# Nanobody substitutions against a VOC domain-containing protein

The target was a VOC domain-containing protein from Actinomycetes: MSIATLRGVTLDCADPRALARFYQELTGMQLGYDSDEFVALTDGSGCDLGFQRVDGYRAPQWPGQDVPQQMHLDLRVADLDAAEKSALGCGAVRPDHQPGGDRWRVLLDPAGHPFCLVTG

The starting nanobody, numbered sequentially along its chain, was: EVQLVESGGGLVQAGGSLRLFCAASGFTVSDYQMSWLRQAPGKRREWVALINKEGRINYADSVKDRFTISRDNAKNTVSLQMNSLKPEDTAIYFCARFEFERKGPIAIFFFYWGQGTQVTVSS

Predicted structure:
């Protein structure tokens, strides 16, 4: 059928356990691998989130290209305002630049990666 | 060749106990994170318990305080003691080896699975 399936996405960070805890609170994904250098979260869907330690980690400076984003995640939510409030409570930061208007929200995770909240 | 062979499954009444074993060959279990996962009919595979290289243990909330993962380095085995079994624990149980490998700025994890052992809990 297809040549490959998407098995996972890995995010760079200074502290894998801390960043994984943030996404675990947001998504309810389960701890699948645990170490100081690398943590993985899973929900049995076949696509895991990985978090790898990078010595000398430099966070993205979003928006802009001086330290560009690596990638970003899109997280499906039921309600943008409620989800933003909850994510901020978990340690996300809302940047001033919001290109999505009423259709999506951009937040920064504790490692400085942008991610989007979307309803659809 | 990396091999994982699960055993100890069977039929048990609710409230009963079973002990699963995972015999590993081709590697040393203490060098890797070892895990138990399970898959019930029509459900997604879910993790149950893990023990990492440093001996740190984590359990899924659904089995915490009922299941105990342990590792026997002399026999190169991992086991799962399952107490107070419930019908919802009915599943095929898999032993898995997890590791990450890092080459410079790239880390990736690998896993190997056994064939699984069936656990059926009757009410």

All structures and outcomes here were predicted by computation, and none was measured in an assay.

## A to L at position 107 and F to W at position 111

Both substitutions lay in the binder's CDR3. A107 rested against target Q52 and hydrogen-bonded to it through its backbone, while F111 leaned on target R7. With the pair, the predicted complex seemed more loosely bound, so the starting design remained the template. No reliable pose emerged, and either larger side chain may have crowded the interface.

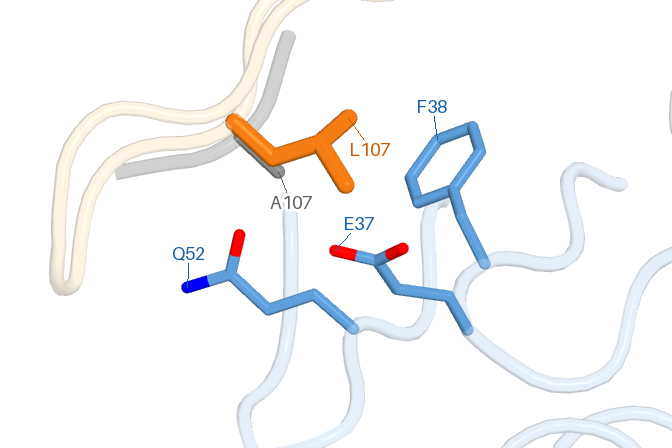
A to L at position 107 is shown near target E37, F38 and Q52, with the old side chain gray, the new one orange and target residues blue. Throughout, dashed lines are the polar contacts of just the one model drawn; the text goes by what most predictions agree on, which may be fewer bonds.

## F to A at position 109 and F to M at position 111

In CDR3, F109 lay against target R7, F38 and A40, its backbone hydrogen-bonded to R7, which F111 also touched. These substitutions probably made no difference to predicted binding and were not kept. A109 retained only the backbone bond, and M111 made no lasting contact, suggesting that neither ring was essential.

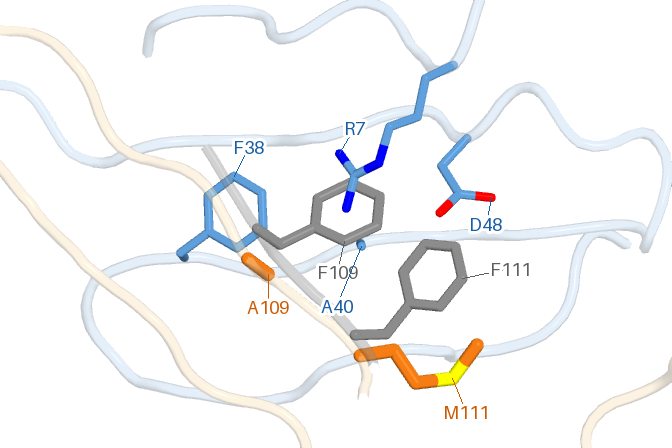
F to A at position 109 and F to M at position 111 appear with target R7, F38 and A40.

## R to K at position 102

R102, in CDR3, hydrogen-bonded to the backbone of target R53. For the lysine variant, predicted affinity stayed level, and the template was unchanged. K102 made the same bond, so another long, positive donor apparently sufficed in this setting.

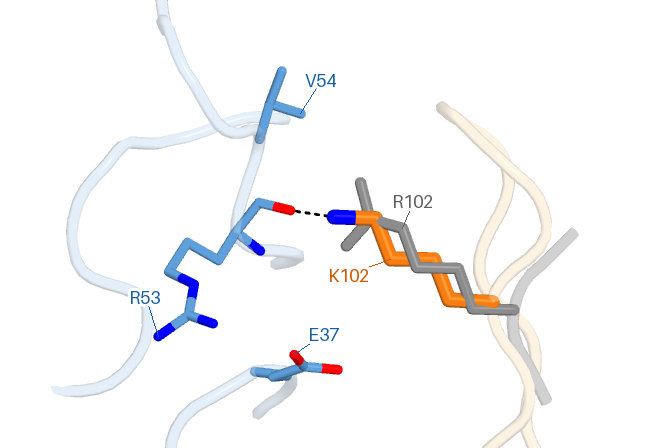
R to K at position 102 appears with target E37, R53 and V54.

## F to V at position 100 and I to P at position 106

Within CDR3, F100 contacted target Y33, E37 and F38, whereas I106 only grazed target Q52. With both substitutions, the modelled complex seemed more loosely bound, and they were dropped. The binder could not be placed with confidence. Valine may have lost packing, or proline may have distorted the loop; this design alone could not distinguish the two.

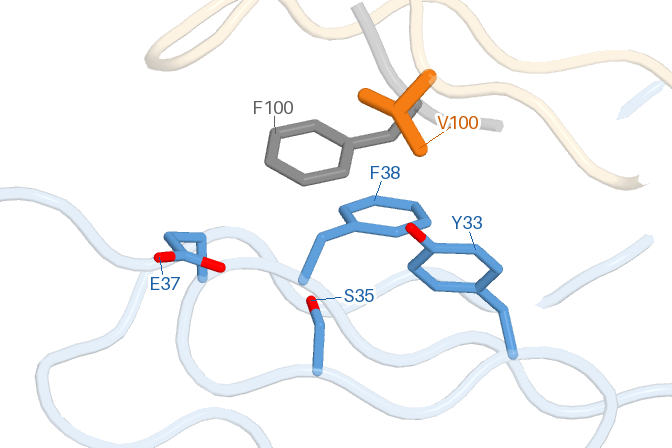
F to V at position 100 appears with target Y33, E37 and F38.

## R to Y at position 102

Tyrosine replaced the CDR3 arginine that bonded to the backbone of target R53. The substitution probably impaired binding, as modelled, and was set aside. There was no dependable pose, but a rigid, neutral ring may be poorly suited to reaching that backbone.

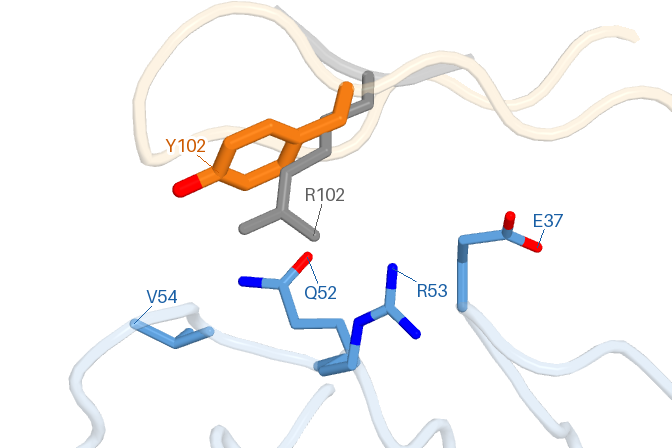
R to Y at position 102 appears with target E37, Q52 and R53.

## F to V at position 100 and P to R at position 105

In CDR3, F100 sat against target Y33, E37 and F38, and the backbone of P105 hydrogen-bonded to target Q52. For this variant, predicted affinity rose, and it became the template.

V100 still touched target Y33 and F38 but lost E37, and R105 kept the backbone bond. Binder A107 gained contact with target F38, and binder F109 with target Y33, as though the loop had resettled around those rings. Neither substitution could be credited alone, although valine's acceptability here cast suspicion on the earlier proline at position 106.

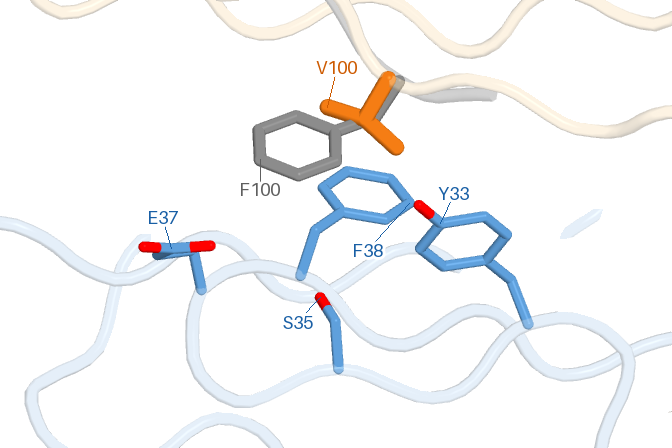
F to V at position 100 is drawn beside target Y33, E37 and F38.

## R to D at position 56 and E to I at position 99

R56, in CDR2, formed a salt bridge with target D34 while lying near the positive target R17. E99, in CDR3, just brushed target Y33. With these substitutions, the predicted complex seemed more loosely bound, and the template stood.

D56 put a negative charge beside target D34, and I99 had no persistent contact, though binder F109 regained target A40. Exchanging a salt bridge for repulsion was the likeliest cause, but position 99 may have contributed.

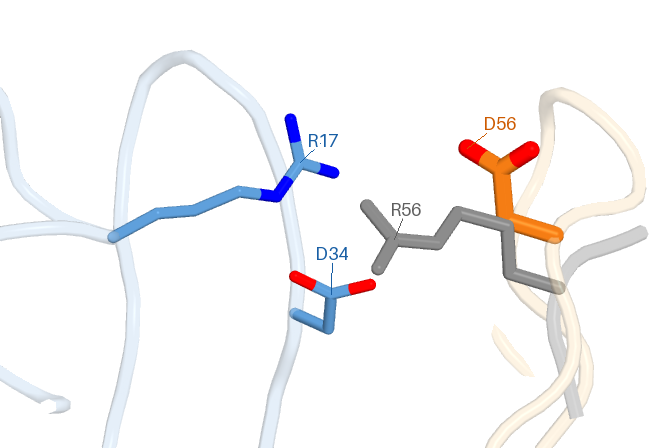
R to D at position 56 appears with target R17 and D34.

## N to R at position 52 and R to N at position 56

Both CDR2 residues held target D34: N52 hydrogen-bonded to its backbone and side chain, and R56 supplied the salt bridge. Swapping them was predicted to impair binding severely, and the swap was discarded. No trustworthy pose remained. Since net charge was unchanged, the placement of these groups presumably mattered.

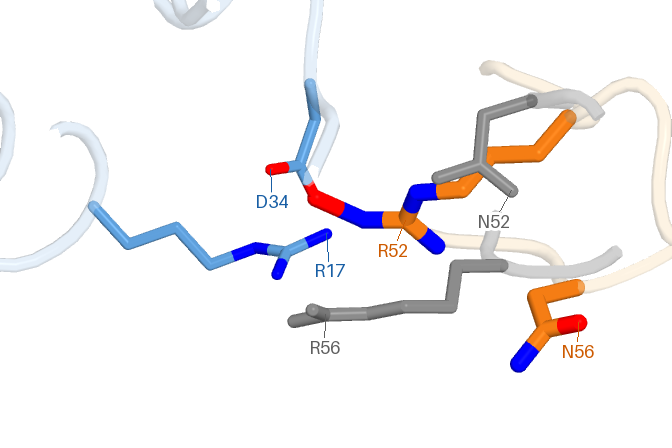
N to R at position 52 and R to N at position 56 appear with target R17 and D34.

## R to Y at position 56 and R to G at position 102

R56 in CDR2 paired with target D34, and R102 in CDR3 reached the backbone of target R53. For this variant, predicted affinity fell far below that of the template, which was retained. The binder's placement was uncertain. Removing two polar anchors could explain the drop, though their shares could not be separated.

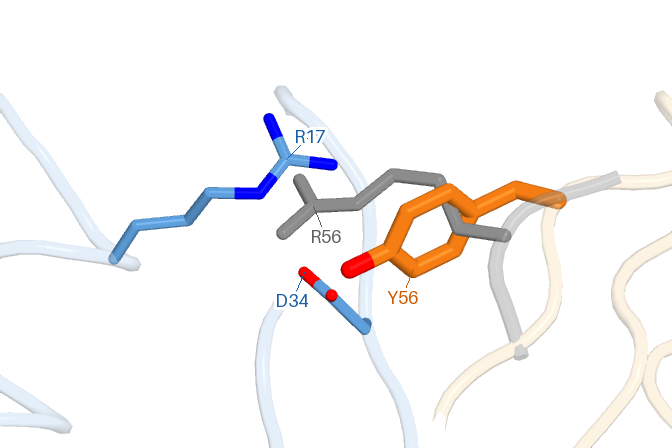
R to Y at position 56 appears with target R17 and D34.

## Q to K at position 33

Binder Q33, in CDR1, hydrogen-bonded to the backbone of target G32 and D34 and lay against target Y33. With lysine, the modelled complex seemed much more loosely bound, so glutamine stayed. No convincing pose was found. Glutamine's amide both donates and accepts hydrogen bonds, which probably suited this target strand better than a charged group that only donates.

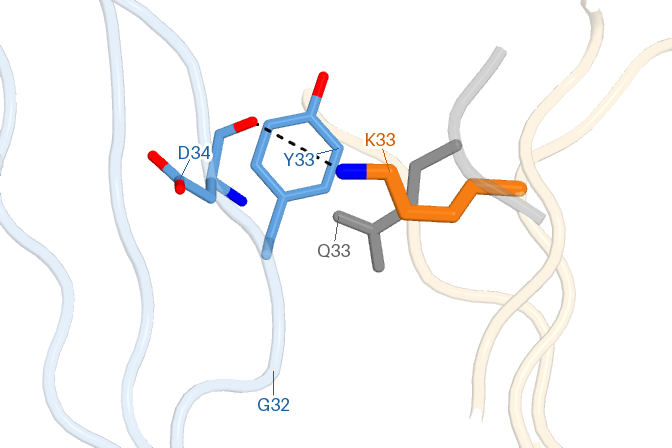
Q to K at position 33 appears with target G32, Y33 and D34.

## V to W at position 100 and F to S at position 111

In the template's CDR3, V100 contacted target Y33 and F38, while F111 now only skimmed target R7. The substitutions probably made no difference to predicted binding and were not carried forward.

W100 touched both rings plus target E37, and S111 remained marginal. Framework R44 of the binder gained a salt bridge to target D43, while binder A107 lost target F38. These shifts may have offset one another, and position 100 seemed to tolerate very different sizes.

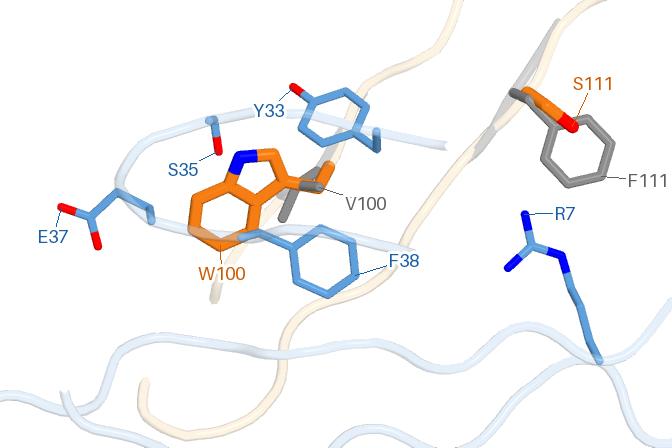
V to W at position 100 and F to S at position 111 appear with target R7, Y33, E37 and F38.

## Q to F at position 33 and F to V at position 109

Q33 in CDR1 gripped the backbone of target G32 and D34. F109 in CDR3 touched target Y33 and F38, its backbone bonded to target R7. For this variant, predicted affinity fell sharply, and the template stood. The pose was unresolved. Given the lysine result, I suspected the lost glutamine, although valine was never tested alone at position 109.

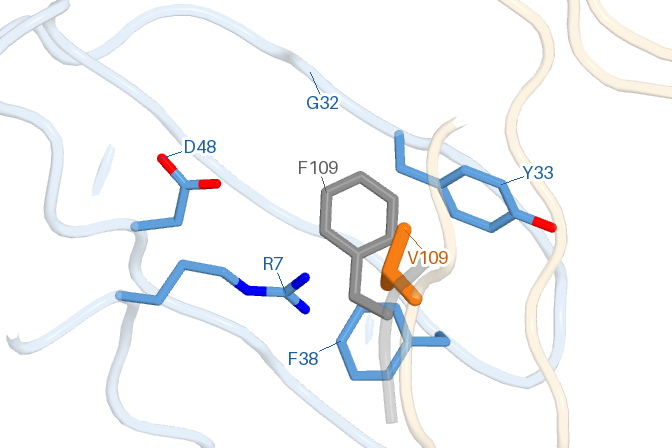
F to V at position 109 appears with target R7, Y33 and F38.

## R to S at position 105 and A to S at position 107

Both CDR3 residues hydrogen-bonded through their backbones to target Q52, and A107 also nestled against target F38 and Q52. With two serines, the predicted complex seemed more tightly bound, and this design became the template.

Those contacts all survived, and S107 added a hydrogen bond to target Q52. A hydroxyl that reached the amide while adding little bulk plausibly helped, but so might the removal of arginine at position 105.

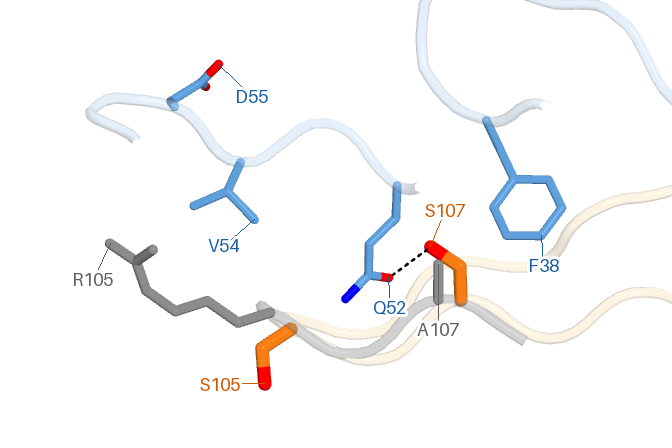
R to S at position 105 and A to S at position 107 appear with target F38, Q52 and V54.

## F to L at position 109

In this template, CDR3's F109 leaned on target Y33 and made its backbone bond to target R7. Leucine probably improved binding, as modelled, and joined the template.

L109 kept both interactions, and binder R44 gained a hydrogen bond to the backbone of target D43. A smaller hydrophobic side chain may have let the binder settle better, but the local contacts did not explain the gain.

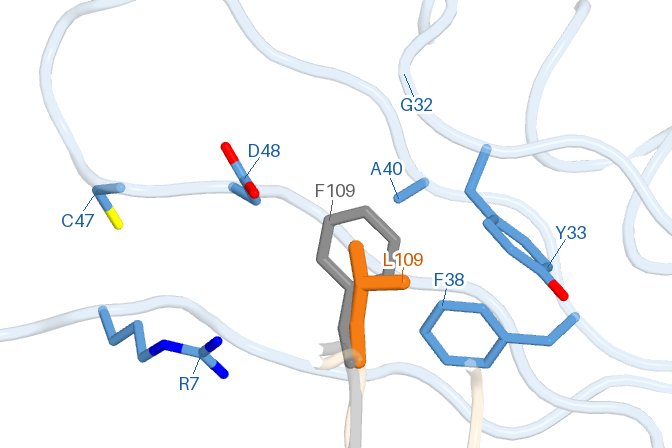
F to L at position 109 appears with target R7, Y33, F38 and A40.

## R to K at position 102 on the updated template

R102 still bonded to the backbone of target R53, now from an altered CDR3. For the lysine variant, predicted affinity fell, so arginine stayed.

K102 preserved that bond, but two framework hydrogen bonds disappeared: binder R44 to target D43, and binder W47 to target Q30. Lysine had been neutral earlier, so its effect apparently depended on the surrounding loop, perhaps through a small shift of the whole binder.

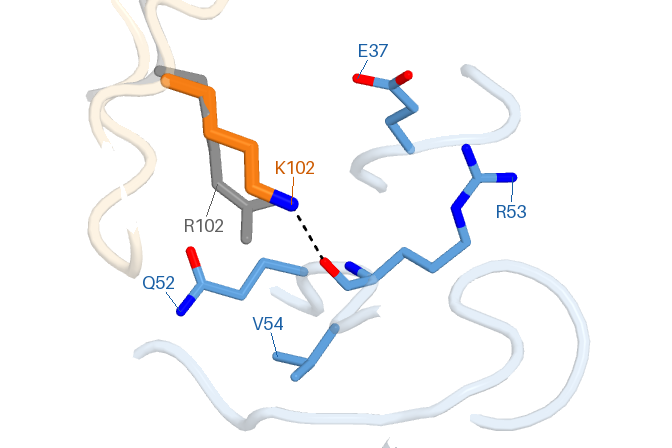
R to K at position 102 is drawn beside target E37, Q52 and R53.

## Q to R at position 33

Arginine replaced the CDR1 glutamine that touched target Y33 and bonded to the backbone on either side of it. With this substitution, the predicted complex seemed far more loosely bound, and it was not kept. No credible pose emerged. Like lysine, arginine is longer, charged and unable to accept a hydrogen bond, so it probably could not reproduce the amide's fit.

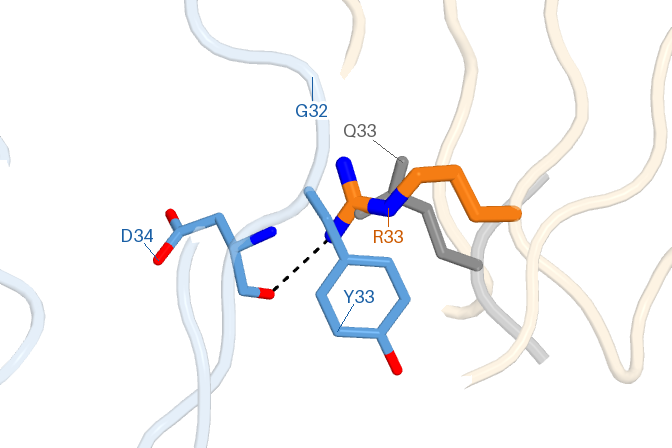
Q to R at position 33 appears with target G32, Y33 and D34.

## What this target wants from a binder

The best design carried F to V at position 100, P to S at position 105, A to S at position 107 and F to L at position 109. Its predicted binding was far better than the starting design's, with moderate confidence in the modelled interface.

Its sequence was: EVQLVESGGGLVQAGGSLRLFCAASGFTVSDYQMSWLRQAPGKRREWVALINKEGRINYADSVKDRFTISRDNAKNTVSLQMNSLKPEDTAIYFCARFEVERKGSISILFFYWGQGTQVTVSS

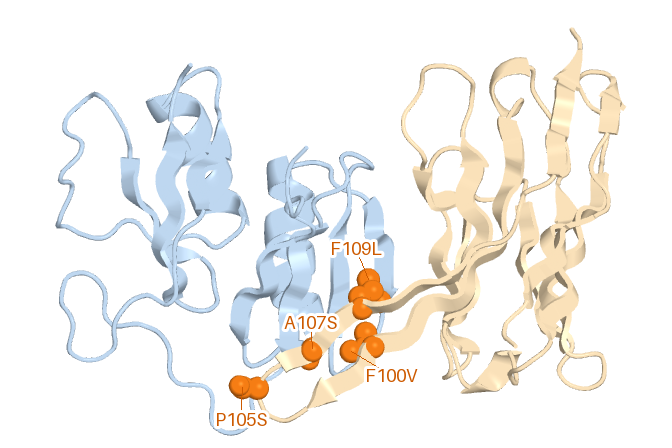
The final complex is shown with the target pale blue, the binder pale orange and side chains that differ from the start as orange spheres.

The predictions favored a precise polar match to the target strand from G32 to D34. On the binder, that meant glutamine at position 33 and, judging from paired substitutions, asparagine at 52 and arginine at 56 to hold target D34. Arginine at 102 was the most dependable partner for the backbone of target R53. Binder W47, L50 and N58 covered target L31, and binder F98 met target Y33, but these were never varied.

In CDR3, the predictions favored modest hydrophobic side chains beside target Y33, namely valine at 100 and leucine at 109, although position 100 also accommodated large rings. Serines at 105 and 107, tested together, suited target Q52, while position 111 seemed to contribute little.

The predictions argued against lysine or arginine at binder position 33, tyrosine at 102 and, in the final loop, lysine there too. Less certainly, because each came with another substitution, they disfavored an acid facing target D34, proline at 106 and extra bulk at 107.